# Tuning a minibinder against a Rieske domain-containing protein

The target is a Rieske domain-containing protein from Bacteroidota.

Target sequence: MERREFVKASCKLCLLGAAGLMLPGMINTAKAGNDKYYKTKVNDQNQLEIPLSLFDETTLQIVRVKGWDYDLAVHKKEDGTFAAMLMKCTHMDNQLSITGSGFTCSMHGSQYDKDGKVVKGPAETPLLQYKAIINQNTIIISE

Starting binder: MSDKERFKELLREDPPLHELRLEFSREARKNDPDYHDDGEFFAEYIMEALKSKKFRKLLKEFLESNPGYRKFKEFVEEIEKSQ

Predicted complex (target, then binder):
């Protein structure tokens, strides 16, 4: 059995909770990494468009992009500009979780500040950054 | 140390098993857009799934075809032996 086949079959068994493998609360555990996020997709110009109003009451938003393997964290800086960071640990590609104002990798304990800079190893490089530009009431995010 | 905690330690130590979990997470995210897993859910899933004959058969076929998962295979054998 190929690894991909095993993964697909295993994932199918997990998602078929009514078939007897899903525990009560397992879905809640799967969602524990991120509380709330803004769902979107890339536009015809391969850019993300998110409402500026998302930041009326908060400085950090998690953006879930259709078809992406990792979420994007968008942080409003004190100067009114935005940082957009891929929530992919630079050590071994684990998905990151929000911890306070920054990010934590649960595998080896790497930590990043709210701007994606490493504050604790074993990671050694900052999170991947996307360009974020304000256009009227929209933030335009691109590579 | 509980079996789940030993499995979480193996996830940290063993790159092949870590990569397997990443692939599982990517596949799960395709089927459930709200899915997000930092490692805790996969450990809970595996510990519960090992109670199932269906899953143990699936896992045996996988491990027989994929010798690079030696530590995972040893862990599974230890779990079965200690019941």
């Amino acid at each position: 059995m190929e690894r991909r086949e095993f993964v697909k079959a295993s994932c199918k068994l997990c998602l078929l909770g009514a078939a007897g493998l899903m525990l009560p609360g397992m879905i809640n555990t799967a969602k524990a990494g991120n509380d709330k996020y803004y769902k979107t997709k890339v536009n015809d110009q391969n850019q993300l468009e998110i409402p500026l109003s998302l930041f009326d009451e908060t400085t950090l938003q998690i953006v879930r992009v259709k078809g992406w393997d990792y979420d994007l964290a968008v942080h409003k800086k004190e100067d009114g500009t935005f940082a957009a960071m891929l929530m992919k640990c630079t050590h071994m590609d684990n998905q990151l979780s929000i911890t306070g104002s920054g990010f934590t990798c649960s595998m080896h304990g790497s930590q990043y500040d709210k701007d994606g800079k490493v504050v604790k190893g074993p990671a050694e490089t900052p999170l991947l950054q996307y360009k974020a530009i304000i256009n009227q009431n929209t933030i335009i995010i691109s590579e | 140390m509980s079996d789940k905690e030993r499995f979480k330690e193996l996830l940290r130590e063993d790159p092949p098993l870590h990569e397997l979990r990443l692939e599982f997470s990517r596949e799960a995210r395709k089927n459930d857009p709200d899915y997000h897993d930092d490692g805790e859910f996969f450990a809970e899933y595996i510990m519960e799934a090992l109670k199932s004959k269906k899953f143990r058969k699936l896992l045996k076929e996988f491990l027989e075809s994929n010798p690079g998962y030696r530590k995972f295979k040893e862990f599974v054998e230890e779990i079965e032996k200690s019941q």

Every structure and binding change here comes from computer prediction, with nothing measured at the bench.

## Binder helices 1 and 2

Problem: Is the binder candidate carrying Pro16→Phe and Glu23→Asp a predicted gain, loss or neutral change for binding?

Solution: A large loss. Originally, Glu23 forms a salt bridge with target Arg3, while Pro16 has no lasting contact. The candidate cannot be placed reliably on the target, so the cause is unclear. The starting design remains the incumbent, the best so far and the base for further mutations.

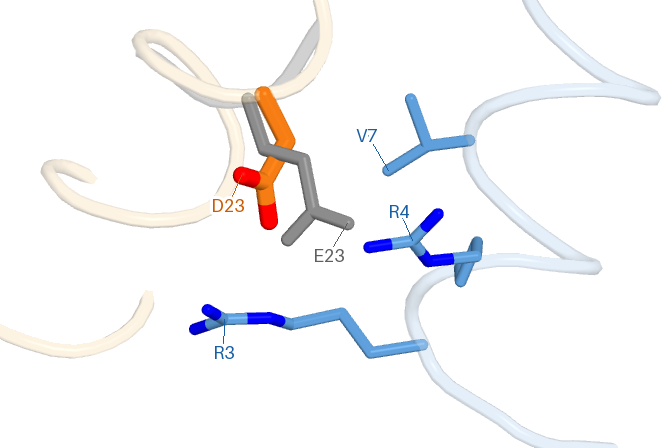
Glu23→Asp overlaid on the incumbent's pose, with the old side chain gray, the new one orange, and target Arg3, Arg4 and Val7 blue. Throughout, dashed lines are the polar contacts of just the one model drawn; a bond that most other predictions lack is treated as absent in the text.

Problem: Would you expect Leu11→Arg with Arg12→Met to destabilise the complex?

Solution: Yes, it is predicted to be far less stable. In the incumbent, Leu11 grazes target Met107, while Arg12 rests against it and makes a backbone hydrogen bond to target His108. No trustworthy arrangement emerges for the candidate, and neither mutation can be blamed alone.

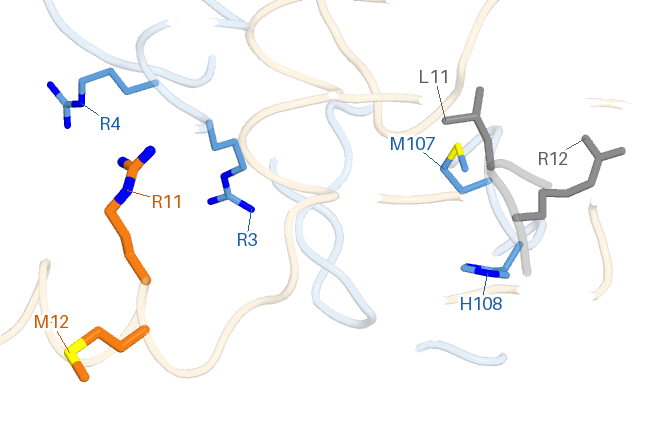
Leu11→Arg and Arg12→Met overlaid on the incumbent's pose, with target Arg3, Arg4, Met107 and His108.

Problem: Tighter or looser binding after Arg29→Lys and Glu48→Arg?

Solution: Much looser, the model predicts. Arg29 hydrogen-bonds to the backbone of target Trp68 and pairs with target Asp71, while Glu48 touches target Leu23. Lysine may be unable to reproduce arginine's network, but the charge reversal could also matter, and the candidate's placement is uncertain.

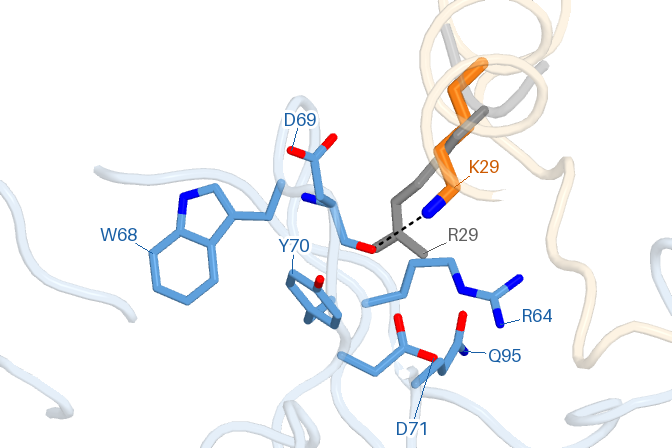
Arg29→Lys among target Arg64, Trp68, Asp69, Tyr70 and Asp71.

Problem: What is the expected binding outcome of Arg12→Lys with Arg29→Met?

Solution: Greatly diminished binding is expected, with no dependable pose. Lysine keeps the charge beside target Met107, but methionine cannot form a salt bridge with target Asp71, a possible contributor.

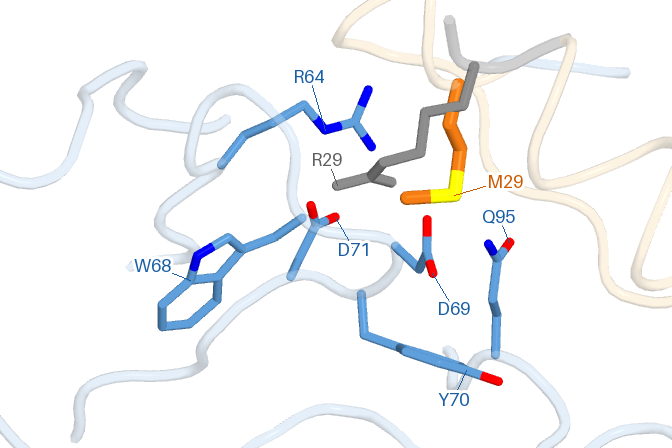
Arg29→Met overlaid on the incumbent's pose, with target Arg64, Trp68 and Asp71.

## Binder helix 2, the following loop and helix 3

Problem: What happens to affinity when Arg26→Lys and Tyr35→Phe enter the binder?

Solution: Predicted affinity falls sharply. Arg26 originally lies against target Asp69, and Tyr35 meets target Ala30 and Arg64. Both swaps are conservative, yet the candidate finds no convincing fit, which these contacts do not explain.

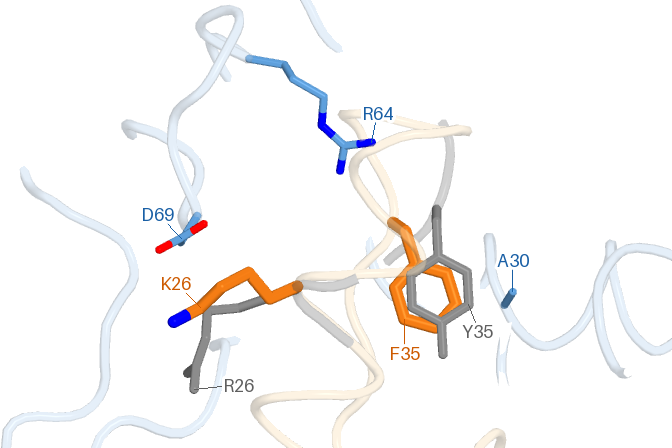
Arg26→Lys and Tyr35→Phe overlaid on the incumbent's pose, with target Ala30, Arg64 and Asp69.

Problem: Gain, loss or neutral for binding: which describes Asp38→Met with Tyr45→Phe?

Solution: A large predicted loss. Asp38 contacts target Ser106, and Tyr45 hydrogen-bonds to the backbone of target Ser10. Both mutations remove polar groups, but the modelled complex is too uncertain to show what replaces those contacts.

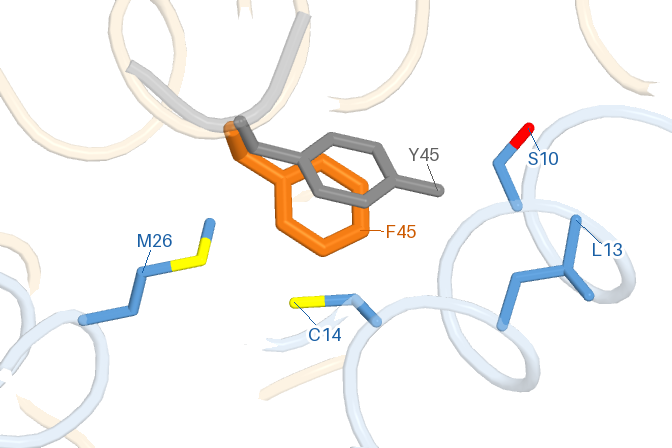
Tyr45→Phe overlaid on the incumbent's pose, with target Ser10, Leu13, Cys14 and Met26.

Problem: Would you expect Glu23→Asp with Pro33→Ile to destabilise the complex?

Solution: No, it is predicted to be stabilised, and this candidate becomes the incumbent. The shorter Asp23 keeps the salt bridge to target Arg3. Position 33 trades a backbone hydrogen bond with target Arg64 for light contact with target Leu15 and Ala30. Binder Arg26 and Asp34 gain salt bridges to target Asp69 and Arg64, respectively. Removing proline may let the loop resettle, though neither mutation is tested alone.

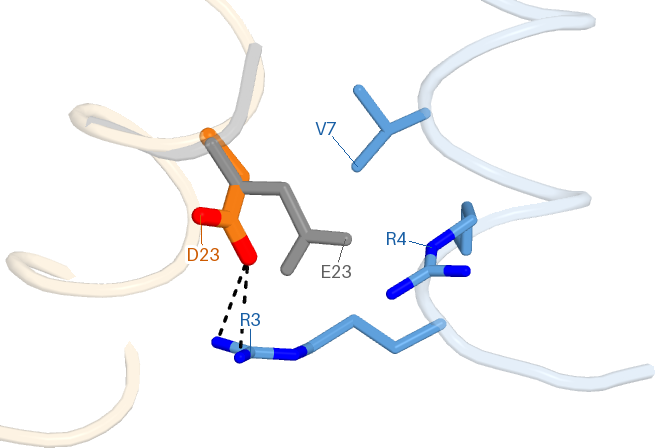
Glu23→Asp beside target Arg3, Arg4 and Val7.

Problem: Tighter or looser after Arg21→Asn and Arg26→Lys?

Solution: Tighter in the prediction, so both carry forward. Asn21 gives up a hydrogen bond to target Asn94, and Lys26 lies against target Asp69 and Tyr70 without arginine's polar bonds. New packing may compensate: binder Leu11 and Arg12 meet target Met107, and binder Leu22 meets target Asn94.

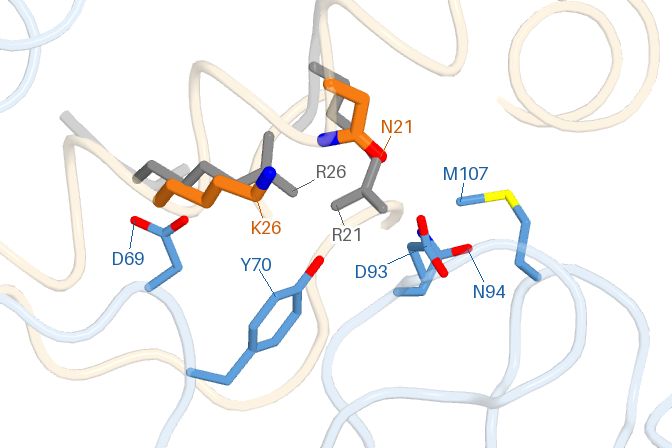
Arg21→Asn and Arg26→Lys with target Asp69, Tyr70, Asn94 and Met107.

Problem: What binding outcome should we expect from Ala49→Phe?

Solution: Diminished binding is predicted. Alanine touches only target Leu23, whereas the ring also reaches target Leu13, Cys14 and Met26. However, binder Tyr45 loses target Leu23, and binder Asn31 and Asp34 also shed contacts, suggesting that the bulk disturbs the surrounding fit.

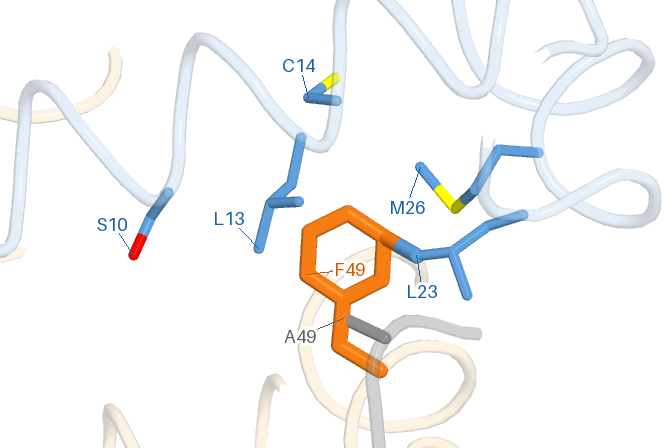
Ala49→Phe among target Leu13, Cys14, Leu23 and Met26.

Problem: How does affinity respond to His18→Arg with Lys26→Arg?

Solution: Computed affinity falls steeply. Arg18 retains target Asn94 and Met107 but loses histidine's packing and hydrogen bond with target Met92. Binder Leu22 also leaves target Asp93 and Asn94. Arg26 regains its salt bridge to target Asp69, apparently too little to compensate.

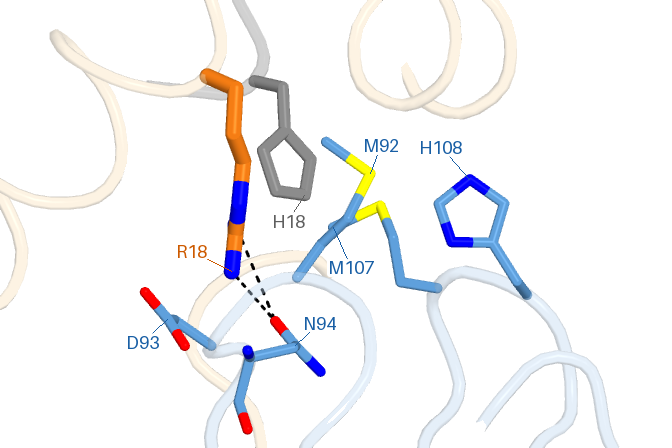
His18→Arg beside target Met92, Asp93, Asn94 and Met107.

Problem: Should Ala28→Pro with Glu48→Asp be labelled a binding gain, loss or neutral?

Solution: A large predicted loss, with no reliable placement. Ala28 only brushes target Cys11, but it sits in helix 2, which proline could distort. Aspartate might also be too short to keep Glu48's hydrogen bond to the backbone of target Gly25.

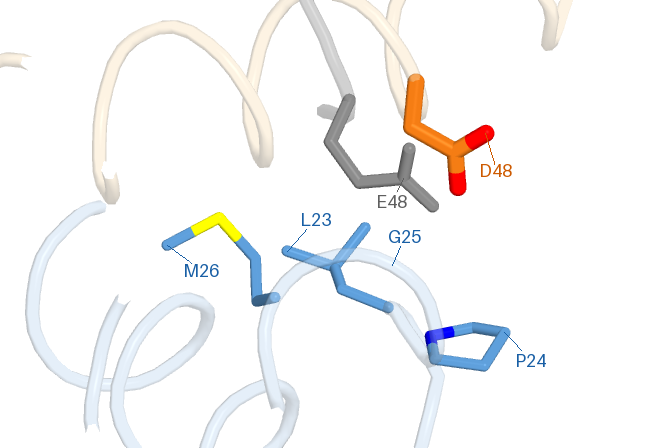
Glu48→Asp overlaid on the incumbent's pose, with target Leu23, Gly25 and Met26.

Problem: Would Tyr45→Phe alone be expected to destabilise the complex?

Solution: No, the modelled complex is more stable, and Phe45 joins the incumbent. The hydrogen bond to the backbone of target Ser10 disappears, but the ring keeps target Ser10, Cys14, Leu23 and Met26 and adds Leu13. This largely greasy patch seems to prefer a nonpolar ring. The earlier loss with this mutation may therefore reflect Asp38→Met or the different background.

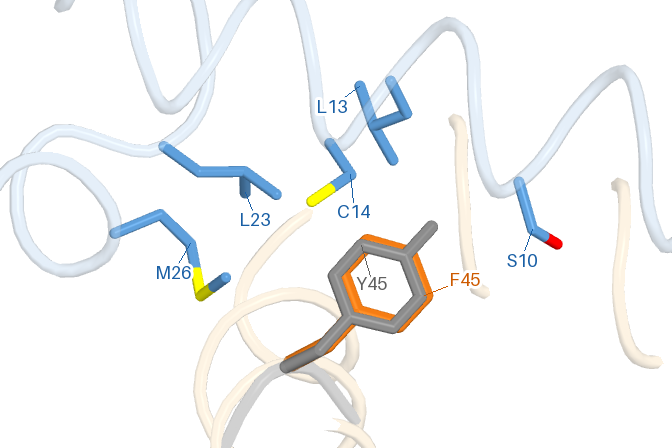
Tyr45→Phe among target Ser10, Leu13, Cys14, Leu23 and Met26.

## Binder helix 4 and the other helices

Problem: Tighter or looser after Ser25→Val and Ser65→Asp?

Solution: Neither, really, in the prediction, so the incumbent stays. Val25 gains only a glancing contact with target Gln95. Asp65 loses serine's packing against target Met1 but keeps the hydrogen bond to its backbone.

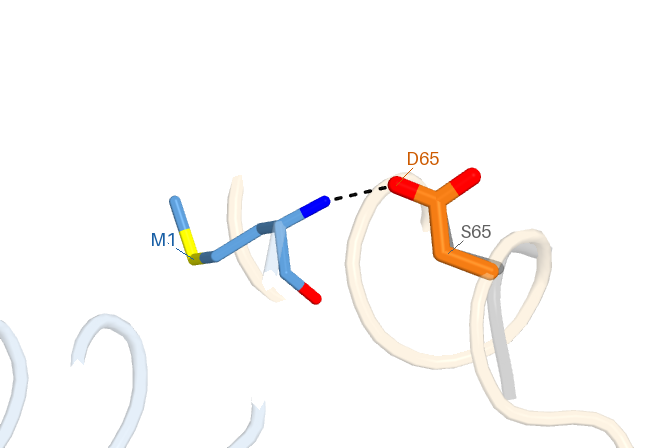
Ser65→Asp beside target Met1.

Problem: What is the expected binding outcome of Ser52→Asn with Ser65→Asp?

Solution: Binding is expected to stay about the same, and neither is kept. Where Ser52 skims target Leu23, Asn52 hydrogen-bonds to the backbone of target Met22; Asp65 still bonds to target Met1. The new bond may merely replace one with water.

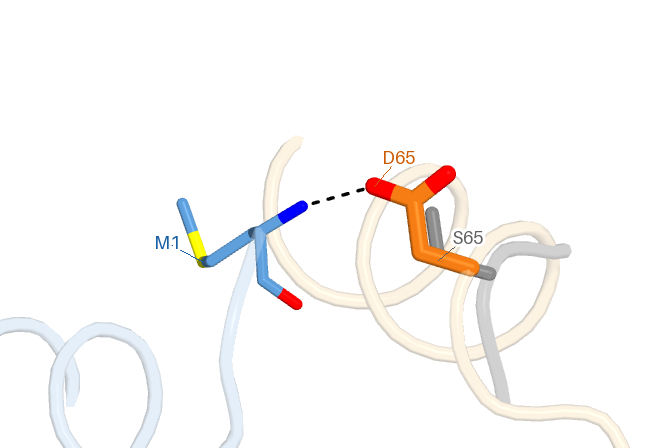
Ser65→Asp with target Met1.

Problem: What happens to affinity with Asp23→Arg and Ser65→Lys?

Solution: Predicted affinity falls. Arg23 loses the salt bridge to target Arg3, and Lys65 lets go of target Met1. The binder shifts, and its Leu20 and Phe24 lose packing along the target's first helix. Repulsion from target Arg3 is plausible, although either mutation could contribute.

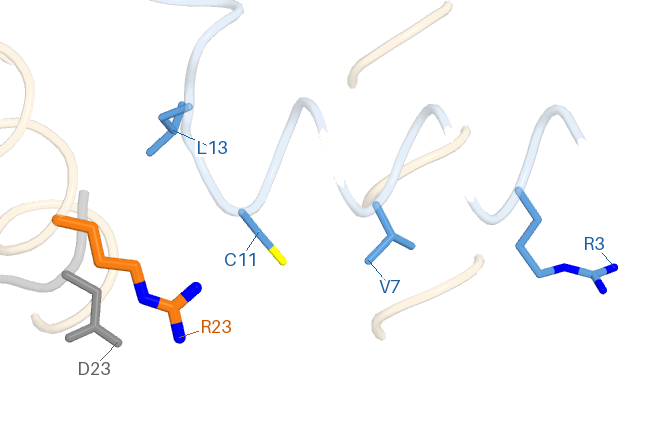
Asp23→Arg with target Arg3, Val7, Cys11 and Leu13.

Problem: Is Arg12→Leu with Lys26→Asn a gain, loss or neutral for binding?

Solution: A predicted loss. Leu12 still touches target Met107 and His108 but lacks the backbone hydrogen bond to the latter. Asn26 exchanges contact with target Tyr70 for a bond to target Gln95. Losses elsewhere may matter too, as binder His18 parts from target Asn94 and Met107.

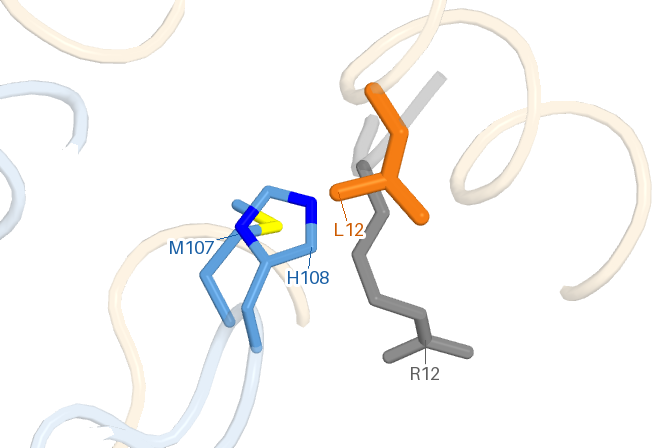
Arg12→Leu beside target Met107 and His108.

Problem: Would you expect Asp23→Glu with Lys54→Glu to destabilise the complex?

Solution: Yes, computed stability drops. Glu23 only grazes target Arg3 and Val7, without the salt bridge, while position 54 remains marginal beside target Met22. Binder Arg29 also loses contacts with target Trp68 and Asp69. Glutamate does bridge to target Arg3 in the starting design, so its fit seems to depend on context.

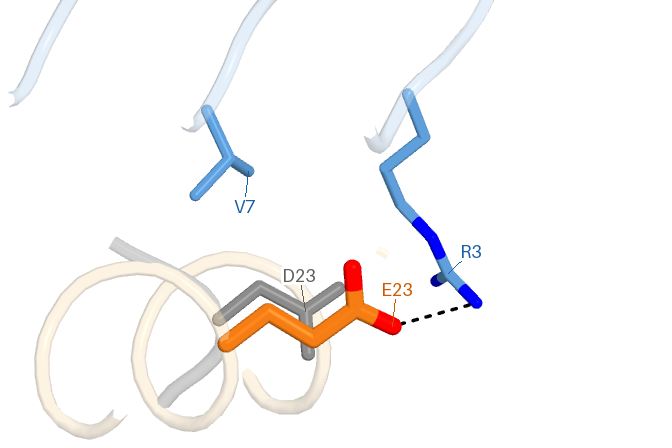
Asp23→Glu beside target Arg3 and Val7.

Problem: Tighter or looser after Phe55→Val?

Solution: Looser, by prediction. Valine keeps target Leu13 and picks up target Leu23 but no longer reaches target Phe6, and contacts around binder Asp37 and Asp38 rearrange. The lost packing between aromatic rings is a likely cause.

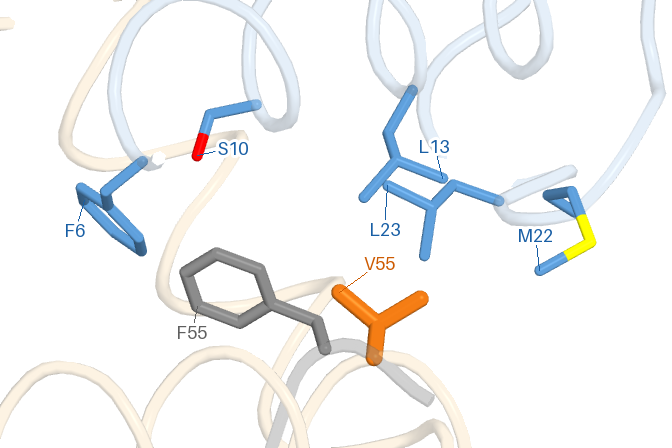
Phe55→Val among target Phe6, Leu13 and Leu23.

Problem: What binding outcome is expected from Ser52→Asn alone?

Solution: Essentially unchanged predicted binding, so the incumbent stands. Serine skims target Leu23, and asparagine here only brushes target Met22 and Leu23, consistent with a peripheral position.

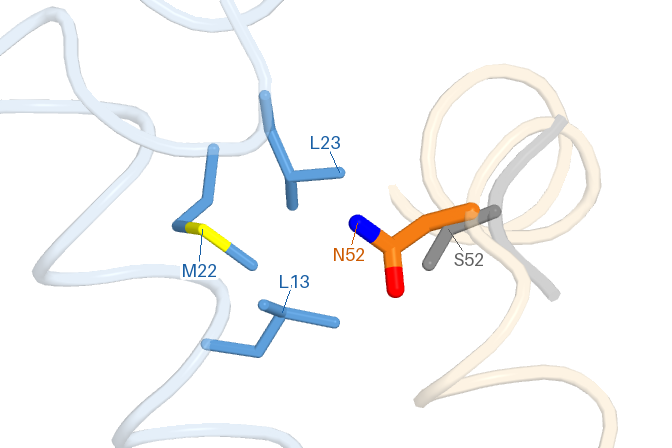
Ser52→Asn near target Leu13, Met22 and Leu23.

## The whole interface

The best design carries Arg21→Asn, Glu23→Asp, Arg26→Lys, Pro33→Ile and Tyr45→Phe. It is predicted to bind far better than the starting binder, with a confidently modelled interface.

Final binder: MSDKERFKELLREDPPLHELNLDFSKEARKNDIDYHDDGEFFAEFIMEALKSKKFRKLLKEFLESNPGYRKFKEFVEEIEKSQ

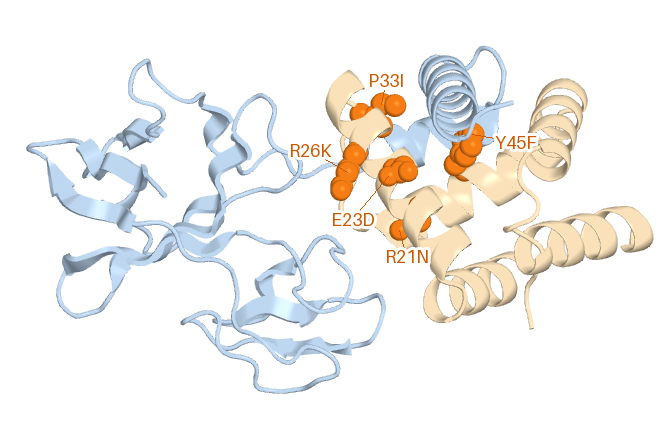
The final complex, with the target pale blue, the binder pale orange and side chains that differ from the start as orange spheres.

The predictions favor a hydrophobic face against target Phe6, Leu13, Cys14, Leu23 and Met26, supplied by binder Leu20, Phe24, Phe41, Phe45, Phe55, Leu58, Leu59 and Phe62. Single mutations give the clearest evidence: phenylalanine beats tyrosine at 45 and valine at 55, while alanine beats phenylalanine at 49.

Around that face, they favor specific polar partners. Binder Asp23 pairs with target Arg3, binder Arg29 with target Asp71, and binder Glu48 with the backbone of target Gly25. Binder Arg12 and His18 cover target Met92, Met107 and His108. These preferences, like those for binder Asn21, Lys26 and Ile33, rest on paired mutations and are less certain.

Binder positions 25, 52 and 65 tolerate valine, asparagine and aspartate, respectively, without benefit. The predictions argue against bulk at 49 and a small side chain at 55 and, more tentatively, against positive charge at 23, proline at 28, and replacing binder Arg12, His18, Arg29, Asp38 or Glu48.